# Nanobody design against a Curtobacterium helix-turn-helix protein

The target is a helix-turn-helix protein from Curtobacterium, possibly a single domain of it. Its site combines nonpolar helix side chains with exposed backbone where helices give way to loops.

Target sequence: MSASTGELAAVGIDVGAQKPAVARALVCIEARYRGRLTEPEIAAASGYSKRGLQEAFQRDLGIPPSAVVRLLRLHRARTMILANPYQPVGTAAAASGIPHFGRFSGYYRAQYGETPSDTAHAARARLPV

Starting nanobody (VHH): QVQLQESGGGLVQPGGSLRLSCAASGFVFRINGMSWVRQAPGEGREWVSGISPTGGATDYADSVKGRFTIARDNVKNTLYLLMDSLKSDDTAVYYCAKARDFGDMGEISGLGSWGQGTQVTVSS

Predicted starting complex, target first:
Amino acid sequence: MSASTGELAAVGIDVGAQKPAVARALVCIEARYRGRLTEPEIAAASGYSKRGLQEAFQRDLGIPPSAVVRLLRLHRARTMILANPYQPVGTAAAASGIPHFGRFSGYYRAQYGETPSDTAHAARARLPV
Amino acid sequence: QVQLQESGGGLVQPGGSLRLSCAASGFVFRINGMSWVRQAPGEGREWVSGISPTGGATDYADSVKGRFTIARDNVKNTLYLLMDSLKSDDTAVYYCAKARDFGDMGEISGLGSWGQGTQVTVSS
């Protein structure tokens, strides 16, 4: 299992350090966060009840399963914006599985200290003329 | 289990400086938003400052802007509050707190775990 070298590792989560059921939930999230993914589906993949999943994530990671999904979506959106800074930022958000752009911008700013548009602007300024 | 331990409080004269530290363990520190909260004698708790998991976003209560700096070290799992230009109004117990979700570090209602606190006293 190499999930610790993938997208979870990029956001600071070492899957290999987690208990087996949390690791299974994290693997499910990493595989499916770009599309529709519900908490019952994550719980089923891990063997947790919905409540058990919430409690385990809060206890072991400090954040709920929905926050891990959001963290990966934010990271992917940022990576896409940095790679293609002339595309509309909403395109990057949609491709990352983000259903509501307005809330995305708020969470993005809370995580990175700038808006998605700020990231795009700065990235364009760094490209060769 | 989340454990948060504050240190660095003490007695200081007005205009002085202190650095508070908070050692964190029992959770994945680097993916969690963190805050400082204070409580003066006889008062409710007041949110002071918050910082995003990466340290890329910080925010401050108006009463401390320009005087206090929040910082974090994700290698040492430590949260800091650098306090400059201290006033008597800054006298309080200061708590390190962990947000329940990394986006919730900007208000008291979003904080789920707290340390024991460290006393800061500013007296003339």

Numbering runs sequentially along each chain, without an antibody scheme. The binder's CDR1 loop lies against target Gly12, Ile13 and Leu61 to Ile63, while CDR2 meets Ala110 and Gln111. CDR3 reaches target Gln58 and the helix face formed by Ala67, Arg70, Leu71 and Leu74. All structures and binding effects here are computed, not measured. Each design is built on and compared with the current lead, initially the starting nanobody.

## Ile31Leu/Asn32Val

In CDR1, Ile31 rests against target Gly12, Ile13, Ile63 and Leu71, while Asn32 hydrogen-bonds to the target's Leu61 backbone and touches Gly62. With leucine and valine in their places, the design is a far poorer predicted binder and has no reliable placement. Valine cannot make the side-chain hydrogen bond and leucine branches differently from isoleucine, so either edit could be responsible.

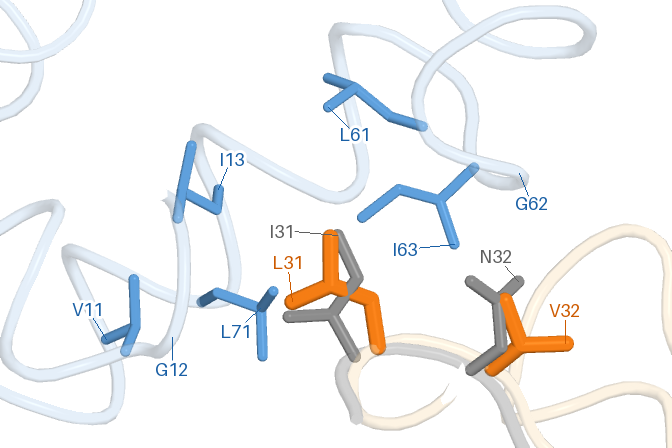
Ile31Leu/Asn32Val near target Gly12, Ile13, Leu61 and Ile63, with old side chains gray, new ones orange and target residues blue. The close-ups each come from a single predicted structure, whose polar contacts are dashed; the description keeps to bonds found in a majority of the models.

## Ile31Trp

Binder Ile31 alone becomes tryptophan, at its seat among target Gly12, Ile13, Ile63 and Leu71. The predicted effect is strongly negative, and the binding mode becomes uncertain. The space that holds isoleucine is probably the wrong shape for an indole ring.

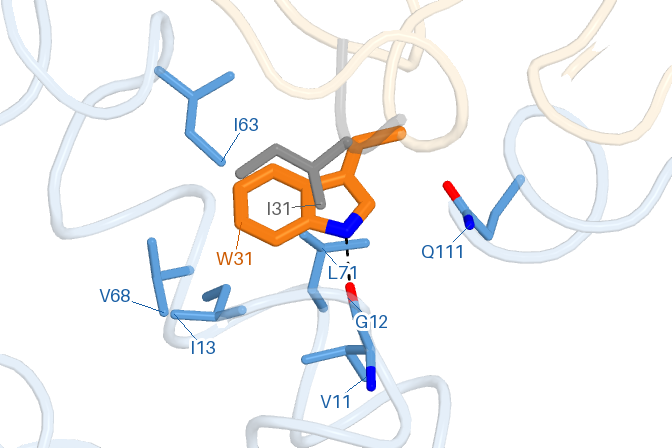
Ile31Trp among target Gly12, Ile13, Ile63 and Leu71.

## Asn32Gly/Ser52Gln

Both binder residues edited here hydrogen-bond to target backbone, Asn32 at Leu61 and CDR2's Ser52 at Gln111. The design comes out far behind in the prediction, with no dependable pose. Glycine has no side chain to offer, and glutamine may carry its polar group too far out to replace serine.

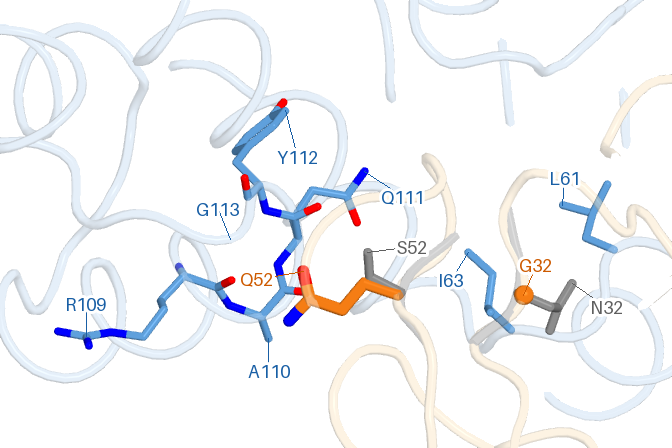
Asn32Gly/Ser52Gln laid onto the lead's pose, near target Leu61 and Gln111.

## Ile31Met/Gly103Phe

Methionine replaces binder Ile31 in the nonpolar patch around target Ile13 and Ile63, and phenylalanine replaces CDR3's Gly103, which only grazes target Ala110. The pair underperforms badly in silico. No trustworthy complex emerges to show whether the more flexible methionine or the added ring is at fault.

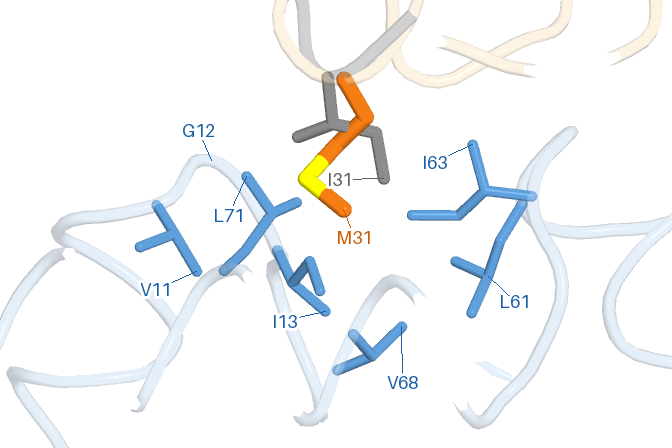
Ile31Met beside target Gly12, Ile13, Ile63 and Leu71.

## Asn32Asp/Gly56Glu

Acidic residues replace binder Asn32, bonded to the target's Leu61 backbone, and Gly56, a CDR2 residue that skims target Gln111, Tyr112 and Gly113. This is a much poorer predicted binder, whose position is unresolved. If Asn32 donates its hydrogen bond to a carbonyl, aspartate could not do the same, though the glutamate may also contribute.

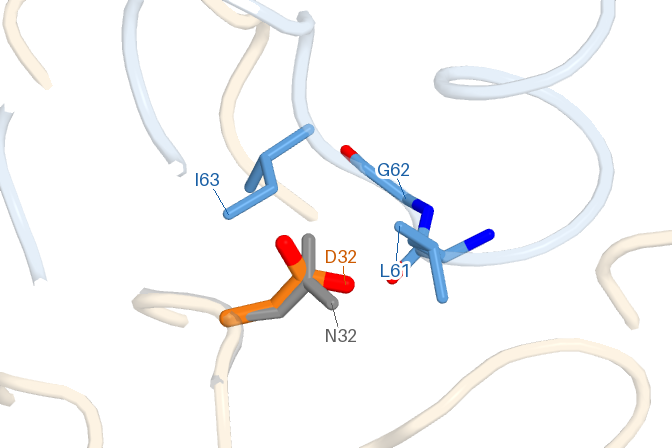
Asn32Asp superimposed on the lead's pose, with target Leu61, Gly62 and Ile63.

## Ser52His/Gly56Thr

Two small CDR2 residues grow: Ser52, bonded to the target's Gln111 backbone, and Gly56, at the fringe of target Gln111 to Gly113. In the prediction the design falls far behind and finds no settled orientation. A ring and a branched side chain may crowd a loop that approaches the target closely.

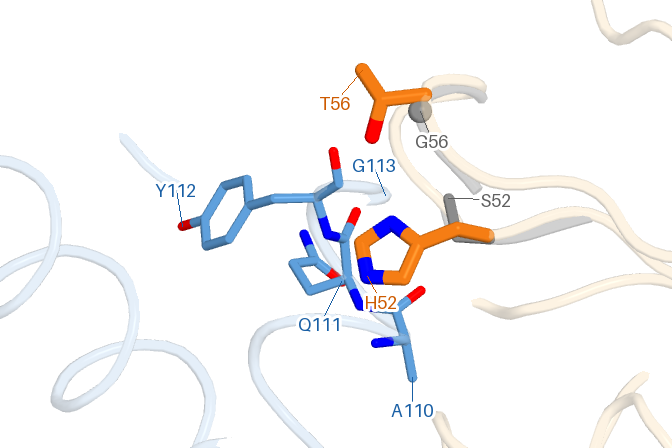
Ser52His/Gly56Thr laid onto the lead's pose, along target Ala110 to Gly113.

## Arg30Gln/Lys98Tyr

Arg30 in CDR1 leans on target Gly12, and Lys98 in CDR3 hydrogen-bonds to the target's Gly62 backbone. Changing them to glutamine and tyrosine has a large negative predicted effect, leaving the complex poorly defined. Losing lysine's flexible reach to the backbone is a plausible cause, but the arginine and its charge go at the same time.

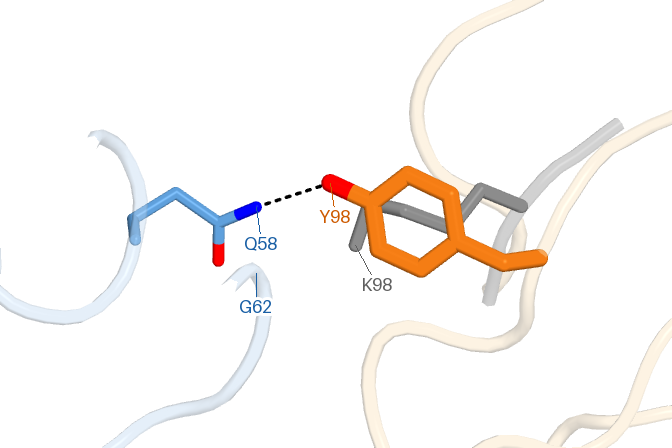
Lys98Tyr with target Gln58 and Gly62.

## Val28Tyr

Tyrosine takes the place of Val28, a CDR1 residue resting on target Leu61. This single edit gives a far poorer predicted binder that cannot be placed with confidence. The contact seems to suit a compact side chain better than a long aromatic one.

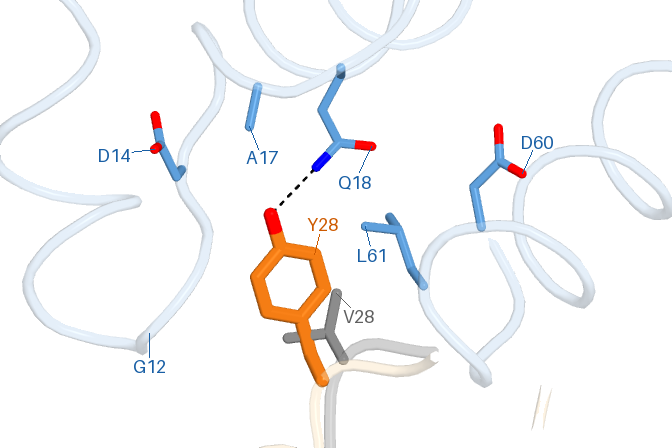
Val28Tyr near target Gln18, Asp60 and Leu61.

## Met105Tyr

In CDR3, Met105 makes only glancing contact with target Ala110. With tyrosine there, the design outperforms the starting nanobody in silico and becomes the current lead. Tyr105 lies against Ala110 and hydrogen-bonds to its backbone, suggesting that a rigid ring with a polar tip uses this surface better than methionine does. Elsewhere, binder Phe102 gains contact with target Ile63, while binder Thr54 loses its hydrogen bond to the Gln111 backbone.

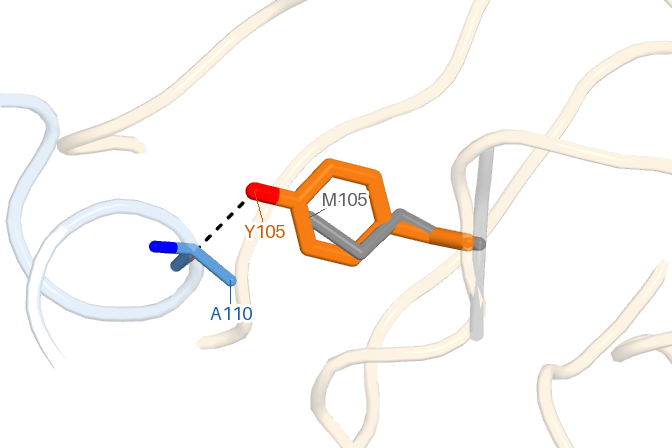
Met105Tyr beside target Ala110.

## Gly103Ser

Binder Gly103, which just brushes target Ala110, becomes serine. The predicted effect is about neutral, and the edit is not kept. Serine comes within marginal reach of target Arg70, Tyr107 and Ala110, apparently fitting without adding a firm contact.

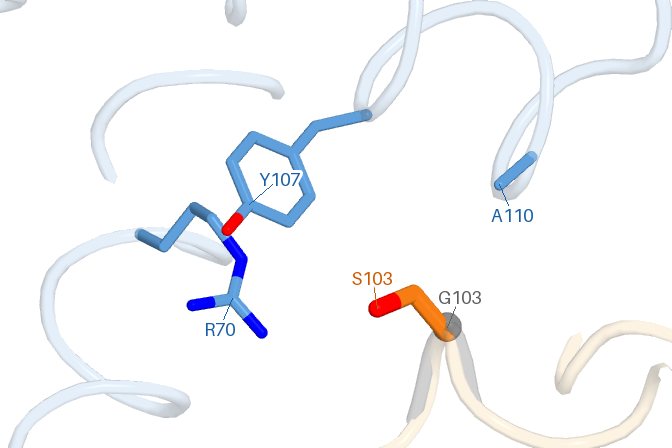
Gly103Ser with target Arg70, Tyr107 and Ala110.

## Gly56Ala/Phe102Trp

Binder Gly56 sits loosely by target Tyr112 and Gly113, while Phe102 contacts target Ile63, Ala67, Arg70, Leu71, Leu74 and Gln111. With alanine and tryptophan, the design comes out ahead in the prediction, and both edits join Met105Tyr in the current lead.

Trp102 keeps those contacts, extends to target Tyr107 and Ala110, and hydrogen-bonds to the Ala67 backbone. Ala56 settles against target Tyr112, and binder Thr54 regains its bond to Gln111. Indole's larger surface and NH donor plausibly suit this largely nonpolar patch, but their contribution cannot be separated from that of alanine's methyl group.

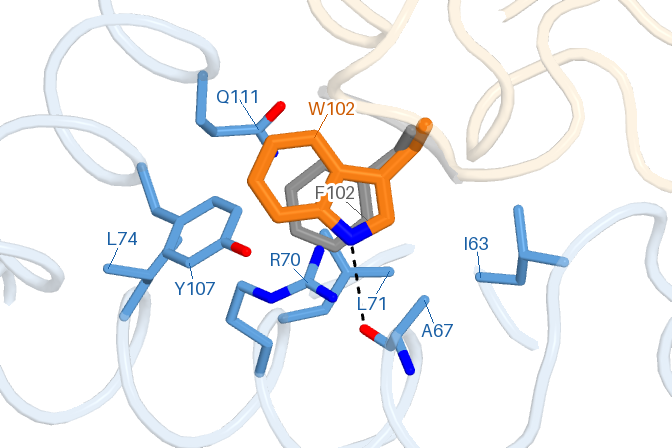
Phe102Trp among target Ile63, Ala67, Arg70, Leu71, Leu74 and Tyr107.

## Pro53Asn

Asparagine replaces Pro53, which lies against target Gln111 from CDR2. The design finishes roughly level in the prediction, so proline stays. Asn53 hydrogen-bonds to Gln111, but binder Trp102 loses touch with target Ala110. The new bond may do little more than repay the cost of taking polar groups out of water.

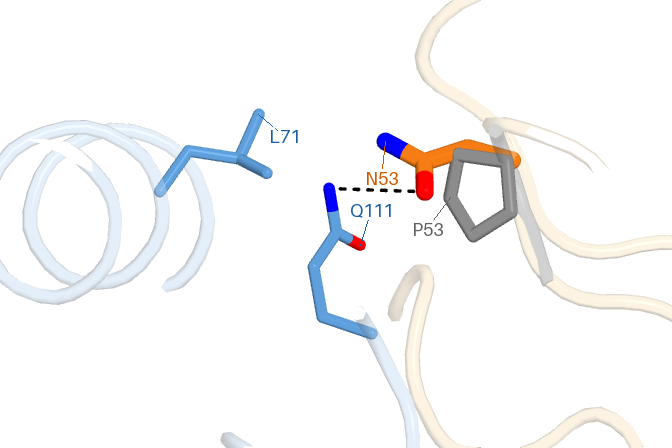
Pro53Asn near target Leu71 and Gln111.

## Gly103Ser/Gly112Asp

Neither of these CDR3 glycines has a steady target contact in the current lead. Changing them to serine and aspartate yields a better predicted binder, and both edits are carried forward.

Binder Asp112 hydrogen-bonds to target Gln58, Ser103 takes over the contact with target Tyr107 from Trp102, and Thr54 now also rests on target Gln111. A carboxylate is a good partner for a glutamine amide, and serine alone made little difference earlier, which points toward Asp112. That comparison predates Trp102, however, so the credit remains uncertain.

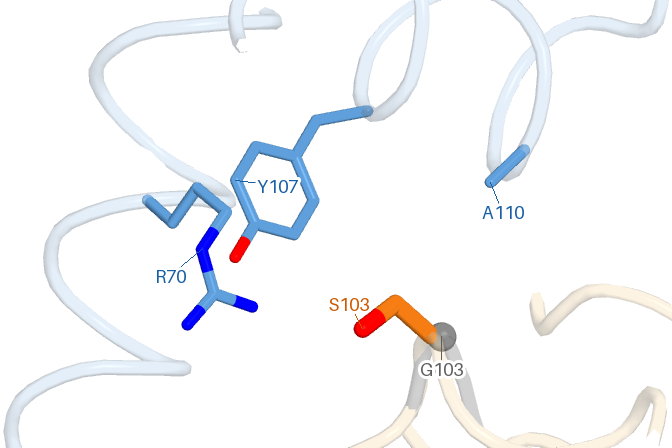
Gly103Ser beside target Arg70, Tyr107 and Ala110.

## Val28Lys/Ser103Asn

Binder Val28 now both touches target Leu61 and shares a backbone-to-backbone hydrogen bond with it, while Ser103 meets target Tyr107. With lysine and asparagine, the design underperforms by a wide margin in silico and lacks a credible pose. As with tyrosine at position 28, a longer side chain may fit poorly against Leu61, although Asn103 could also disturb CDR3.

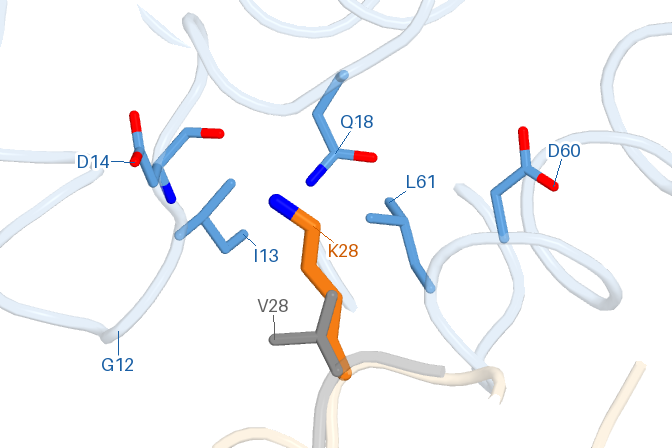
Val28Lys overlaid on the lead's pose, near target Asp14, Asp60 and Leu61.

## Arg30Leu/Trp102Gly

Leucine replaces binder Arg30, which in the current lead hydrogen-bonds to the target's Gly12 backbone, and glycine replaces Trp102 on the target's Ala67 to Leu74 helix face. The predicted effect is heavily negative. Gly102 scarcely reaches target Ala110, and Leu30 shifts to target Val11. Binder Ile31 also loses target Gly12, and Ser52 loses Gln111. Removing the indole probably empties the centre of the interface, though the lost arginine bond may add to the damage.

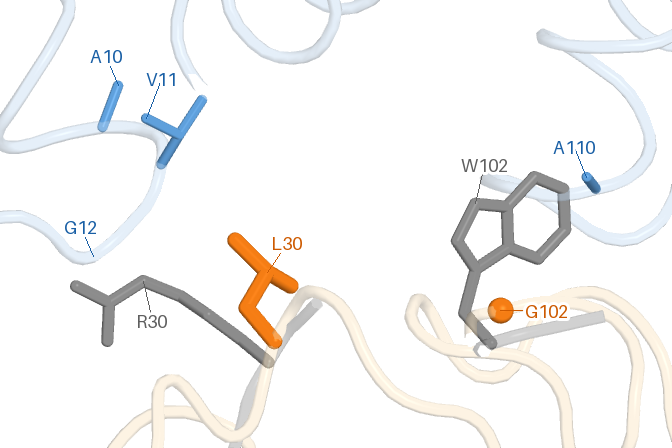
Arg30Leu/Trp102Gly with the earlier binder laid onto the new pose, near target Val11, Gly12 and Ala110.

## Tyr105Trp

Binder Tyr105, which touches target Ala110 and bonds to its backbone, becomes tryptophan. The result is a poorer predicted binder, so tyrosine remains. Trp105 makes both of the same interactions, while the backbone bond between binder Val28 and target Leu61 disappears. The local contacts do not explain the decline.

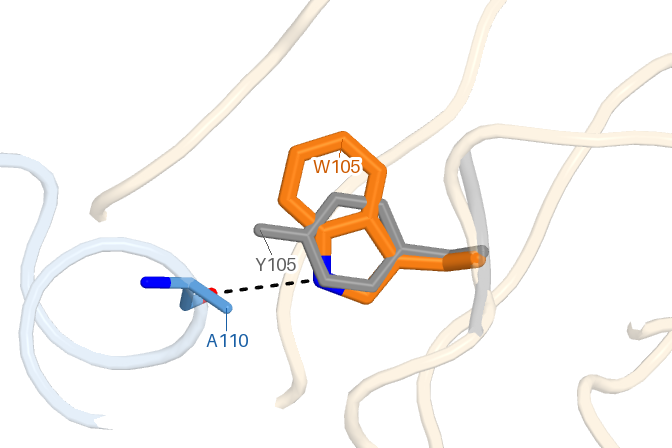
Tyr105Trp next to target Ala110.

## Ile31Thr/Tyr105Asp

Smaller, more polar residues replace binder Ile31, in the patch around target Ile13 and Ile63, and Tyr105, at target Ala110. The design comes out far behind in the prediction, with no well-defined complex. Threonine offers less nonpolar surface and aspartate lacks tyrosine's ring and hydroxyl donor, so both edits may be costly.

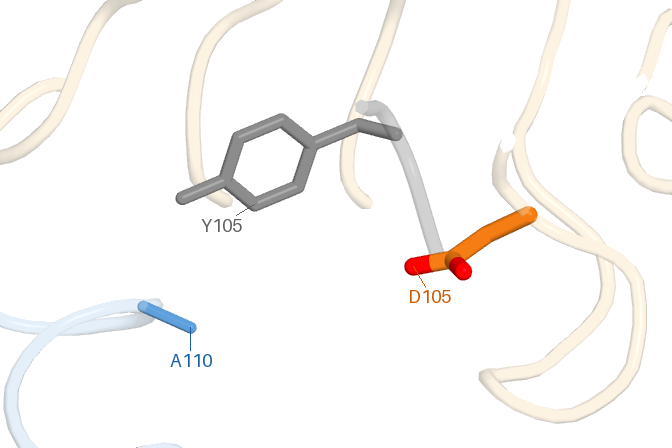
Tyr105Asp laid onto the lead's pose, beside target Ala110.

## Arg30His/Ser52Phe

Binder Arg30 and Ser52 hydrogen-bond to target backbone at Gly12 and Gln111, respectively. With histidine and phenylalanine, the design strongly underperforms in silico. His30 preserves the Gly12 interactions, whereas Phe52 lies on target Ala110 and Gln111 without the hydrogen bond. Binder Trp102 regains target Tyr107, but Ile31, Pro53 and Ala56 lose their contacts with target Gly12, Gln111 and Tyr112, respectively. The pattern suggests that the phenyl ring props CDR2 away from the target, although neither edit is tested alone.

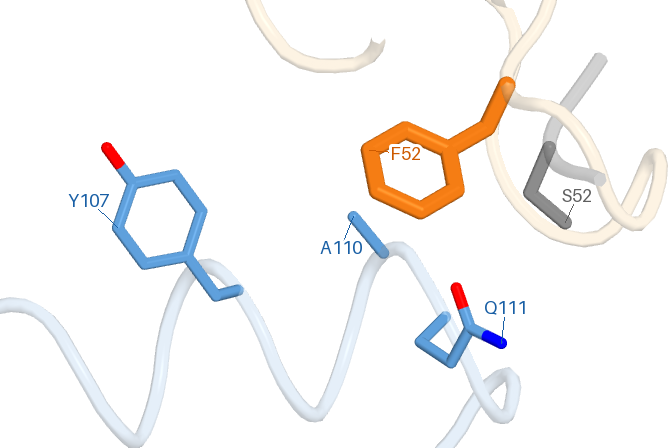
Ser52Phe with target Tyr107, Ala110 and Gln111.

## Gly56Ala/Phe102Trp/Gly103Ser/Met105Tyr/Gly112Asp

The best design overall carries these five edits. It is a far better predicted binder than the starting nanobody, and its interface is modelled with confidence.

Final sequence: QVQLQESGGGLVQPGGSLRLSCAASGFVFRINGMSWVRQAPGEGREWVSGISPTGAATDYADSVKGRFTIARDNVKNTLYLLMDSLKSDDTAVYYCAKARDWSDYGEISGLDSWGQGTQVTVSS

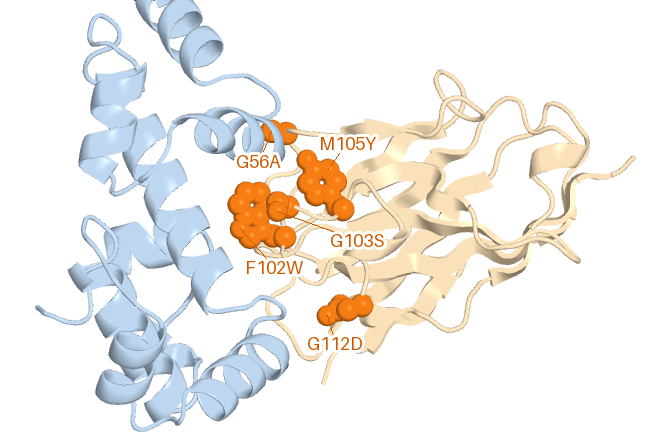
The whole final complex, with the target pale blue, the binder pale orange and side chains that differ from the start as orange spheres.

## What this target wants from a binder

The predictions favor a large aromatic residue at binder position 102, covering target Ile63 and the Ala67 to Leu74 helix face, where tryptophan also bonds to backbone. At binder position 105, tyrosine is preferred to both methionine and tryptophan against target Ala110. The binder's small Ala56 and Ser103 and its acidic Asp112 add contacts with target Tyr112, Tyr107 and Gln58, though each comes out ahead only as part of a pair.

Around this core, the predictions favor keeping the binder's branched nonpolar Val28 and Ile31, along with the polar residues that bond to target backbone: Arg30, Asn32, Ser52, Thr54 and Lys98. Binder Asp101 forms a salt bridge with target Arg70, and the backbone of binder Arg100 bonds to target Gln58. Like Thr54, these two are untested by edits.

The changes to avoid are bulky rings at binder positions 28 and 31, and probably also enlarging Ser52, replacing Asn32 or Lys98, or removing the ring at 102 or 105. Only the rings at 28 and 31 are shown to be unfavorable as single edits, while the other cautions rest on predictions for pairs.